Student: The target is a TetR family transcriptional regulator from Actinomycetes: MSAVGMAEIVEKAGCGKNAAYRLFPSKSSLVAAYLSEFGARREAQTASAIEGLRDDPAAALHAYVAEVVSQARQPRFVGCAIRNYLREARAKDDEPVRIARSWLTDSREALRALVAQLDVKDPDLLADQIWLVVEGVYAGGPADAALTLTHRLLDDAG

The starting design is a 63-residue minibinder: MSLKEEIISALVDNINELFGIDKLDEIYDLQIKYVSDKYDDEEIKEKFKEYIKEKFGVDVEFR

Predicted complex (target, then binder):
């Protein structure tokens, strides 16, 4: 086994023991840090996608879904790390699960706030419908259908 | 930006495609030991790139 394929153990002088230092003291702390950064990147990508469109909420919603579809078109797309983690970690109550759930709650509420700017009869229903479209894309559903369905949902509501 | 933050950023940039957390398990097992008087942060980042390339076949870039 090559030294490159192993965690490097760094010798510590003066005590007769090698000391090992870990950047992440536990697997949970590594997962939590990863999910936090992933979520922050997703928030930034969403904000960038709808930049300049916040006073046109229908256009912002189209751009929001289009950005999700653009992710799904990438060759190595396997979904969303936060959603994927929660699917595997059901019923746990640890820090990574709490971070992932909080991020999804906040993301769903941000979508609801954007939909609420539309003058439509049932904005909560429309927000739930668009959220289901997004969930379908991350689960591997047909991405081009998501754009078409979002367009219909916005037209039918307005 | 701390070295821990740079490592996490690089992981998100370069190893974010797997369904679950399986790659994070393996990365946790391959952590780099710091020696402040032997390796600076740039040397540690190069060792991390070497480990990820060998283990996962991924060329890591730091921002």
């Amino acid at each position: 086994m090559s030294a490159v394929g192993m965690a490097e153990i760094v010798e510590k002088a003066g005590c007769g023991k090698n000391a090992a230092y870990r950047l992440f003291p536990s697997k949970s702390s590594l997962v939590a840090a990863y999910l936090s950064e992933f979520g922050a990147r997703r928030e930034a990508q969403t904000a960038s996608a709808i930049e300049g469109l916040r006073d046109d909420p229908a256009a912002a919603l189209h751009a929001y879904v289009a950005e999700v579809v653009s992710q799904a078109r990438q060759p190595r797309f396997v979904g969303c790390a936060i959603r994927n983690y929660l699917r595997e970690a059901r019923a746990k109550d640890d820090e990574p699960v709490r971070i992932a759930r909080s991020w999804l709650t906040d993301s769903r509420e941000a979508l609801r706030a954007l939909v609420a700017q539309l003058d439509v009869k049932d904005p909560d229903l429309l927000a739930d419908q668009i959220w289901l479209v997004v969930e379908g894309v991350y689960a591997g559903g047909p991405a081009d259908a998501a754009l078409t369905l979002t367009h219909r949902l916005l037209d039918d509501a307005g | 930006m701390s070295l821990k933050e740079e490592i996490i950023s690089a992981l998100v940039d370069n190893i974010n495609e797997l369904f679950g957390i399986d790659k994070l398990d393996e990365i946790y097992d391959l952590q780099i030991k710091y020696v402040s008087d032997k390796y600076d942060d740039e040397e540690i980042k190069e060792k991390f790139k070497e480990y990820i390339k060998e283990k996962f076949g991924v060329d890591v870039e730091f921002r």

Where do they meet?

Tutor: The binder's first helix lays I8, L11 and V12 against target Y34, while its D13 and E17 form salt bridges with target R41 and R76. From the second helix, Y28 reaches the stretch around target F24. However plausible they look, all structures and binding effects here are computed, not measured.

Student: What does V35I do to the binder?

Tutor: It comes out ahead in the prediction. In this loop, valine has no lasting hold on the target, but isoleucine reaches target L23, plausibly thanks to its extra carbon. The binder also resettles, bringing its I15 against target A81. This becomes the parent sequence, the baseline for the next mutant.

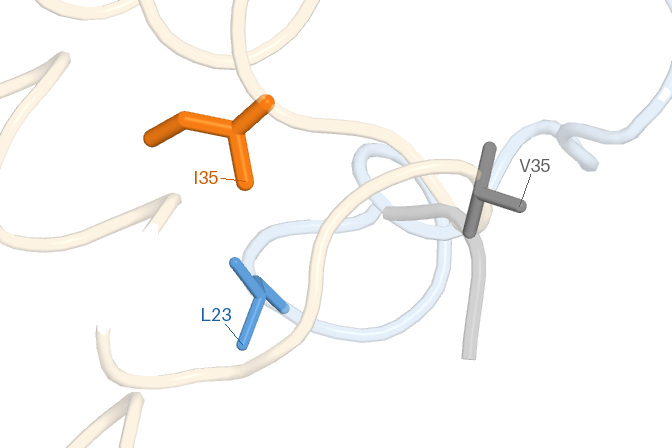
V35I beside target L23, with the old side chain gray, the new one orange and target residues blue. Only one of the repeated predictions is pictured each time, with dashes for its possible hydrogen bonds; only those that persist from model to model count as bonds in the text.

Student: And I7R, in the first helix?

Tutor: Predicted binding is far weaker. Isoleucine only grazes target L23 and F24, yet with arginine no reliable complex emerges. A long, charged side chain may suit these greasy neighbors poorly, or disturb the binder's own packing.

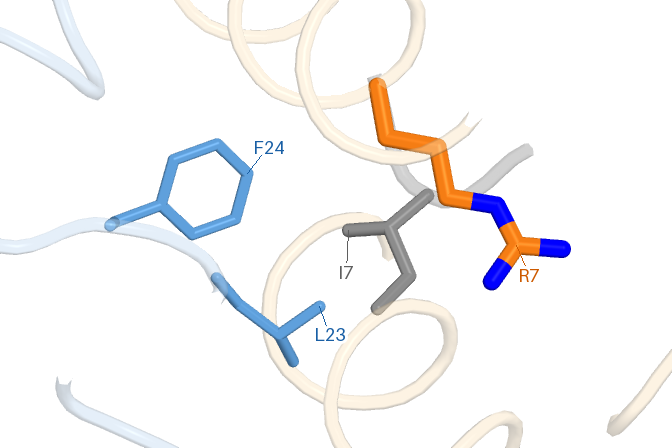
I7R overlaid on the parent complex, near target L23 and F24.

Student: How about L11F, F19Y and D37Y together?

Tutor: That mutant comes out behind. Binder F11 still meets target Y34 but lacks the backbone hydrogen bond L11 makes there. Binder Y19 gains a hydrogen bond to target Y85's backbone while losing target L35, and Y37 finds no partner. The added bulk may unseat the binder, though no single substitution can be blamed.

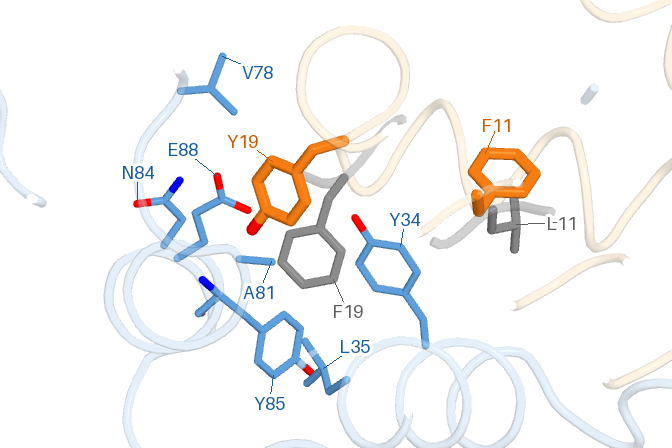
L11F and F19Y among target Y34, L35, A81 and Y85.

Student: What about A10V, I21E and S36D?

Tutor: This one is predicted to bind more tightly and becomes the parent sequence. The contacts don't explain why. Binder position 10 stays off the target, position 21 trades contact with target Y85 for a glancing touch on target K27, and D36 just brushes target N18. The credit belongs to the set.

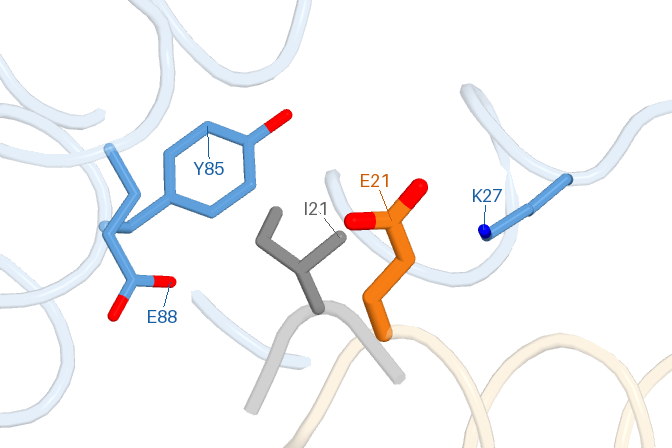
I21E with target K27, Y85 and E88.

Student: Suppose I7Q is paired with D36Y?

Tutor: It falls far behind in the prediction, with no dependable placement on the target. Neither original residue has much target contact. Both polar replacements of binder I7 accompany this failure, hinting at a structural role, although D36Y could contribute here.

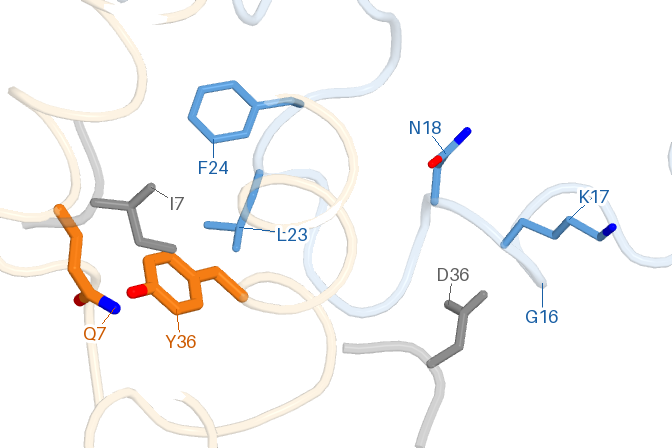
I7Q and D36Y overlaid on the parent complex, near target N18, L23 and F24.

Student: What happens with K4H alone?

Tutor: Predicted binding is weaker. Both side chains rest against target F24 from the first helix, so the contacts leave the difference unexplained. Lysine's flexible chain may fit that aromatic surface better than a rigid ring.

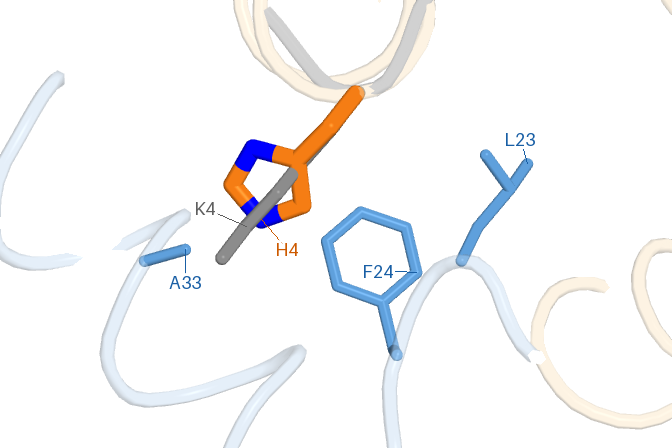
K4H near target L23, F24 and A33.

Student: And F19M with D25Y and I35M?

Tutor: The mutant is predicted to bind much more weakly. At binder position 19, methionine keeps target A81 but gives up the ring's contacts with target Y34, L35 and Y85. Binder Y25 cannot form aspartate's salt bridge with target K27, and M35 leaves target L23 for A20. Any of these losses could matter.

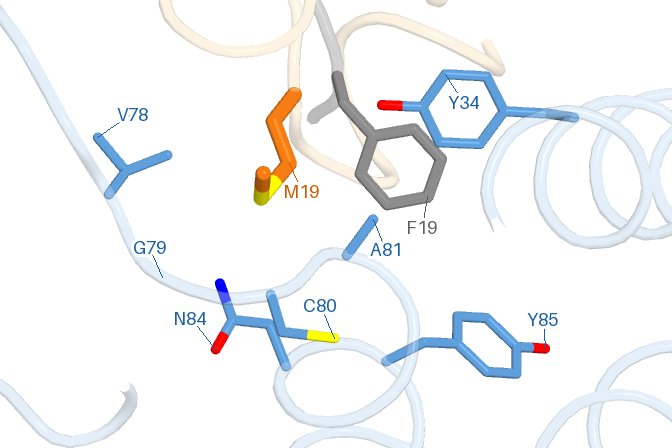
F19M among target Y34, V78, A81, N84 and Y85.

Student: How do I15H, E21G and D22F fare?

Tutor: They come out behind. Binder H15 hydrogen-bonds to target Y34 and stays near F38, but the binder moves and loses its L11 backbone bond to that tyrosine. Neither G21 nor F22 engages the target, and glycine may loosen the binder's second helix.

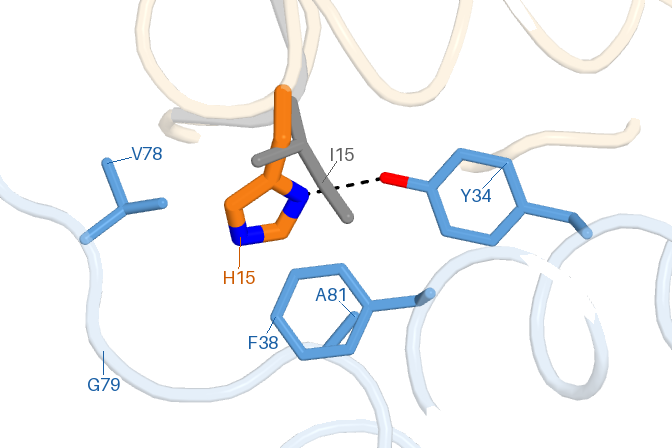
I15H with target Y34, F38, V78 and A81.

Student: What about K4R, I8Y and N16H?

Tutor: Predicted binding is far weaker, and the binder's position becomes uncertain. In the parent, I8 nestles among target F24, A33, Y34 and E37, where tyrosine may be too large. Binder N16's hydrogen bond to the backbone of target R76 is also at stake, so the cause is unresolved.

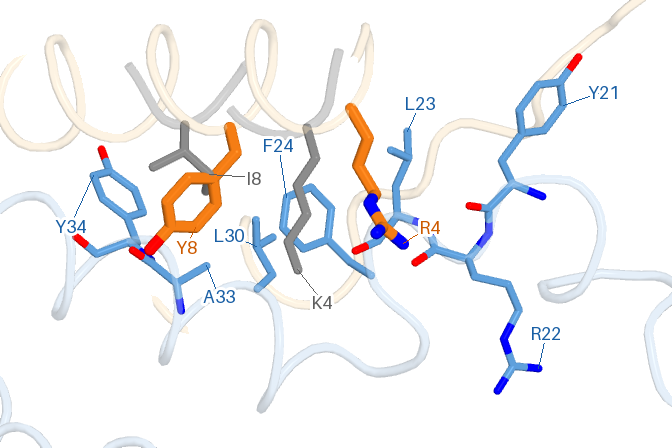
I8Y and K4R overlaid on the parent complex, near target F24, A33 and Y34.

Student: And K4Q, I8F and L11Y?

Tutor: They land far behind in the prediction, without a trustworthy binding arrangement. Binder I8 and L11 both lean on target Y34, and two new rings could crowd it. K4Q also alters the residue lying against target F24.

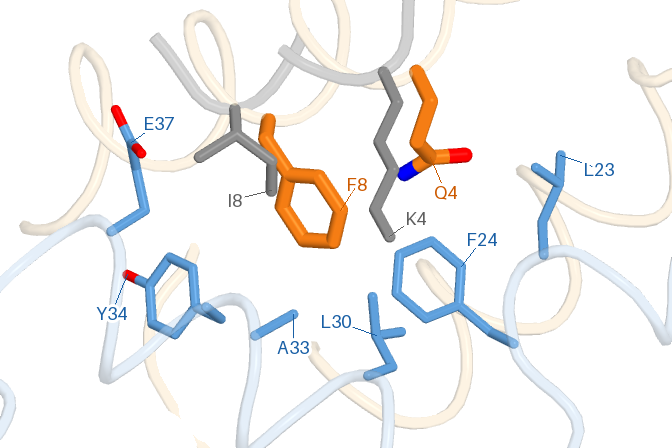
I8F and K4Q near target F24, A33, Y34 and E37.

Student: What if S9D accompanies I15H?

Tutor: The pair is predicted to bind far more weakly. Binder S9 hydrogen-bonds to target R41; aspartate makes a salt bridge there but also sits near negatively charged target E37, which may cancel the benefit. Binder H15 bonds to target Y34 and the G79 backbone, while binder F19 slips off target L35 and Y85.

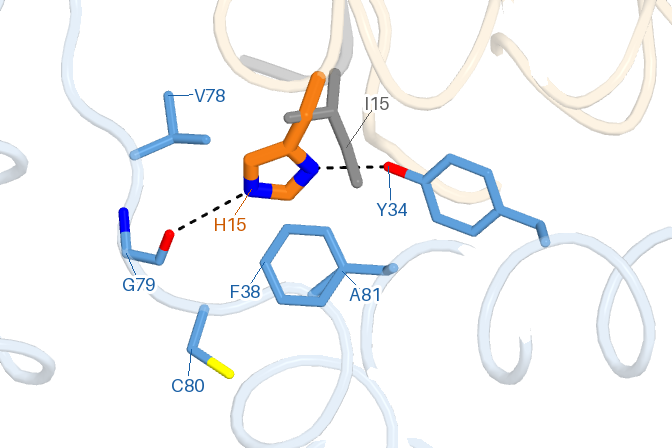
I15H with target Y34, F38, G79 and A81.

Student: How about V12A, D13N and F19Y?

Tutor: This mutant comes out well behind. Binder V12 touches target Y34, E37, F38 and R41, whereas alanine reaches only the arginine. Binder N13 reduces the R41 salt bridge to a hydrogen bond, and Y19 loses target Y34, L35 and Y85. Packing and charge pairing probably both suffer.

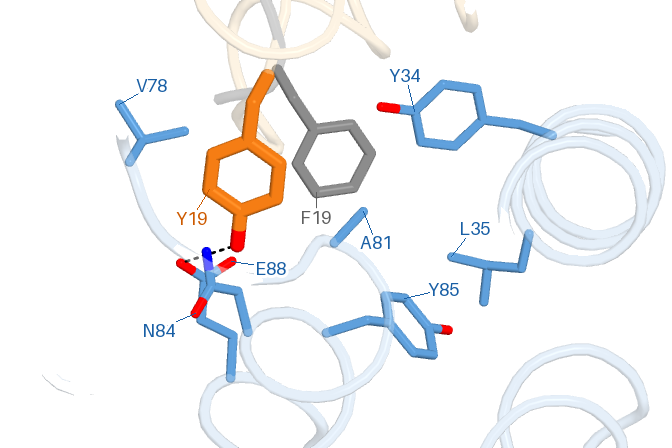
F19Y among target Y34, L35, V78, A81 and Y85.

Student: And I15H with L30N?

Tutor: Predicted binding is stronger, making this the parent sequence. Binder H15 keeps only target F38 of isoleucine's partners, and N30, in the second helix, lightly touches target M6. As the binder repositions, its Y28 gains contact with target Y21 and hydrogen bonds to the backbone of target F24 and S26. That may explain the gain, but neither substitution is isolated, and I15H also appears in mutants that fall behind.

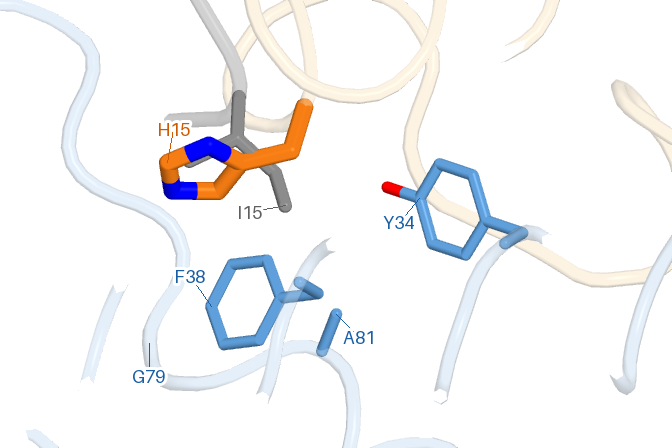
I15H near target Y34, F38 and A81.

Student: What does Y51H do, in the third helix?

Tutor: It is predicted to bind more weakly. Tyrosine skims target A3 and V4; histidine does not. The binder also moves, separating its L24 from target Y34 and its Y28 from target Y21, so the larger ring may help indirectly.

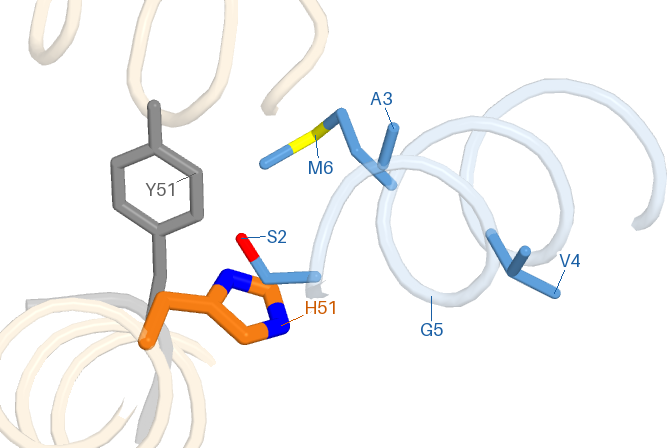
Y51H near target A3, V4 and M6.

Student: What about Q31F, K33Y and D36N?

Tutor: Predicted binding is about unchanged, so the parent stays. Binder F31 loses target M6, Y33 gives up backbone hydrogen bonds with target A20 and Y21, and N36 leaves A20. Binder I35 now meets target A19 and A20, perhaps compensating.

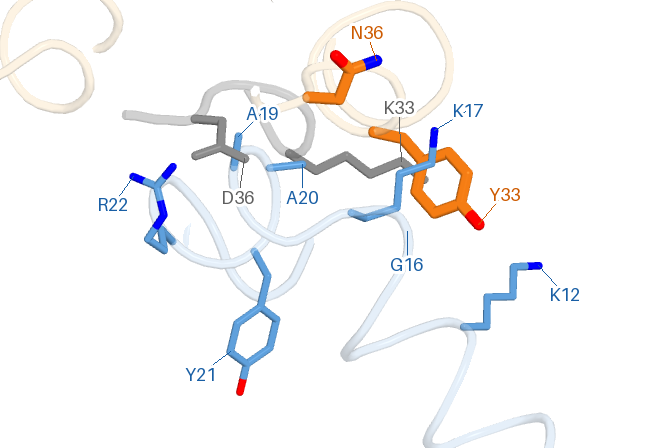
K33Y and D36N near target K12, A19, A20 and Y21.

Student: And K4L by itself?

Tutor: It comes out far behind. Leucine touches target L23 as well as F24, but binder Y28 loses its bond to target S26's backbone, and binder I32 loses target L30. With histidine also behind here, lysine's reach or charge may matter more than extra greasy contact.

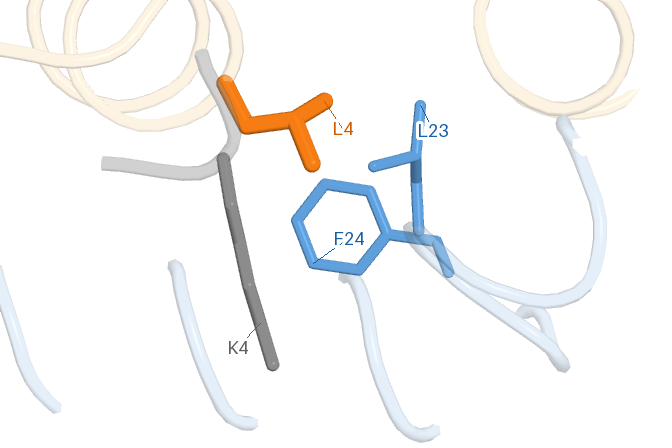
K4L beside target L23 and F24.

Student: How do D29I and K47I fare?

Tutor: Predicted binding is much weaker. Binder D29's salt bridge to target K27 disappears, as does the contact between binder K47, in the third helix, and target I9. Neither isoleucine engages the target. Although binder E21 takes over pairing with K27, the rearrangement costs Y28 its bond to target F24's backbone.

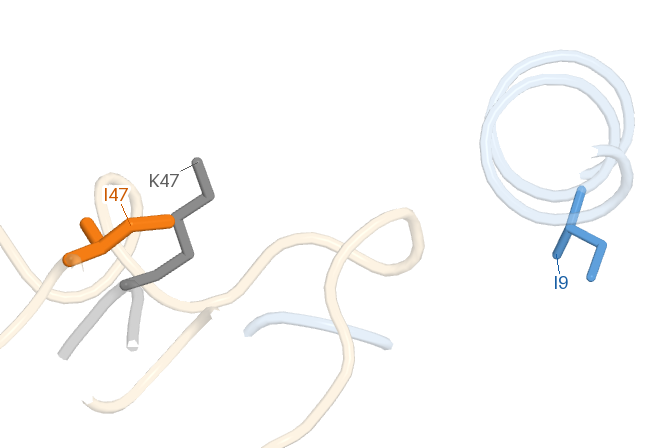
K47I near target I9.

Student: What about K4R, L11F and K55Q?

Tutor: The mutant comes out behind. Binder R4 adds target L23, F11 adds target L30, and position 55 stays clear of the target. Meanwhile binder F19 loses target A81 and Y28 loses target Y21. Larger side chains may gain neighbors at the expense of the overall fit.

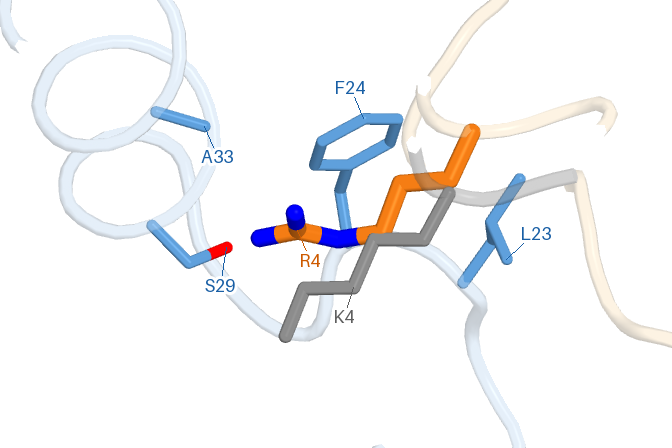
K4R with target L23, F24, S29 and A33.

Student: Which design is best overall?

Tutor: The one carrying A10V, I15H, I21E, L30N, V35I and S36D. It is predicted to bind far more tightly than the start, with a confidently modelled interface.

Its sequence is: MSLKEEIISVLVDNHNELFGEDKLDEIYDNQIKYIDDKYDDEEIKEKFKEYIKEKFGVDVEFR

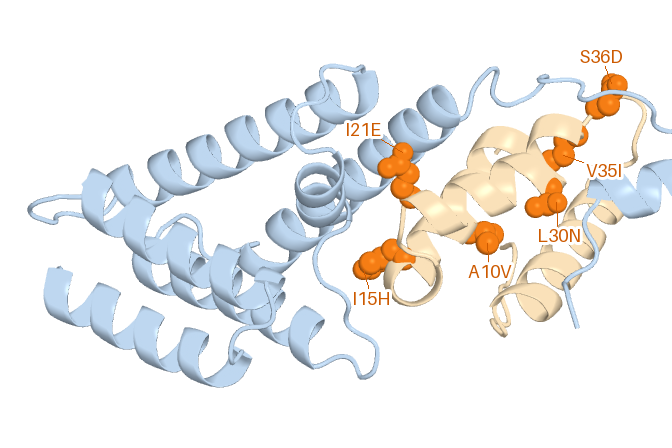
The final complex, with the target pale blue, the binder pale orange and side chains that differ from the start as orange spheres.

Student: So what does this target want from a binder?

Tutor: The predictions favor medium-sized aliphatic side chains at binder positions 8, 11 and 12 around target Y34, and phenylalanine at 19 against target A81 and Y85. They favor acids at binder 13, 17 and 29, facing target R41, R76 and K27, with neutral serine at 9. Binder Y28 supplies both ring contact and hydrogen bonds around target F24. Much of this rests on retained contacts and combined substitutions.

Single substitutions give firmer support for lysine at binder position 4, isoleucine at 7 and 35, and tyrosine at 51. The predictions argue against polar residues at 7, rings at 8 or 11, shrinking V12 and removing the salt-bridging acids, even when a mutant gains contacts elsewhere.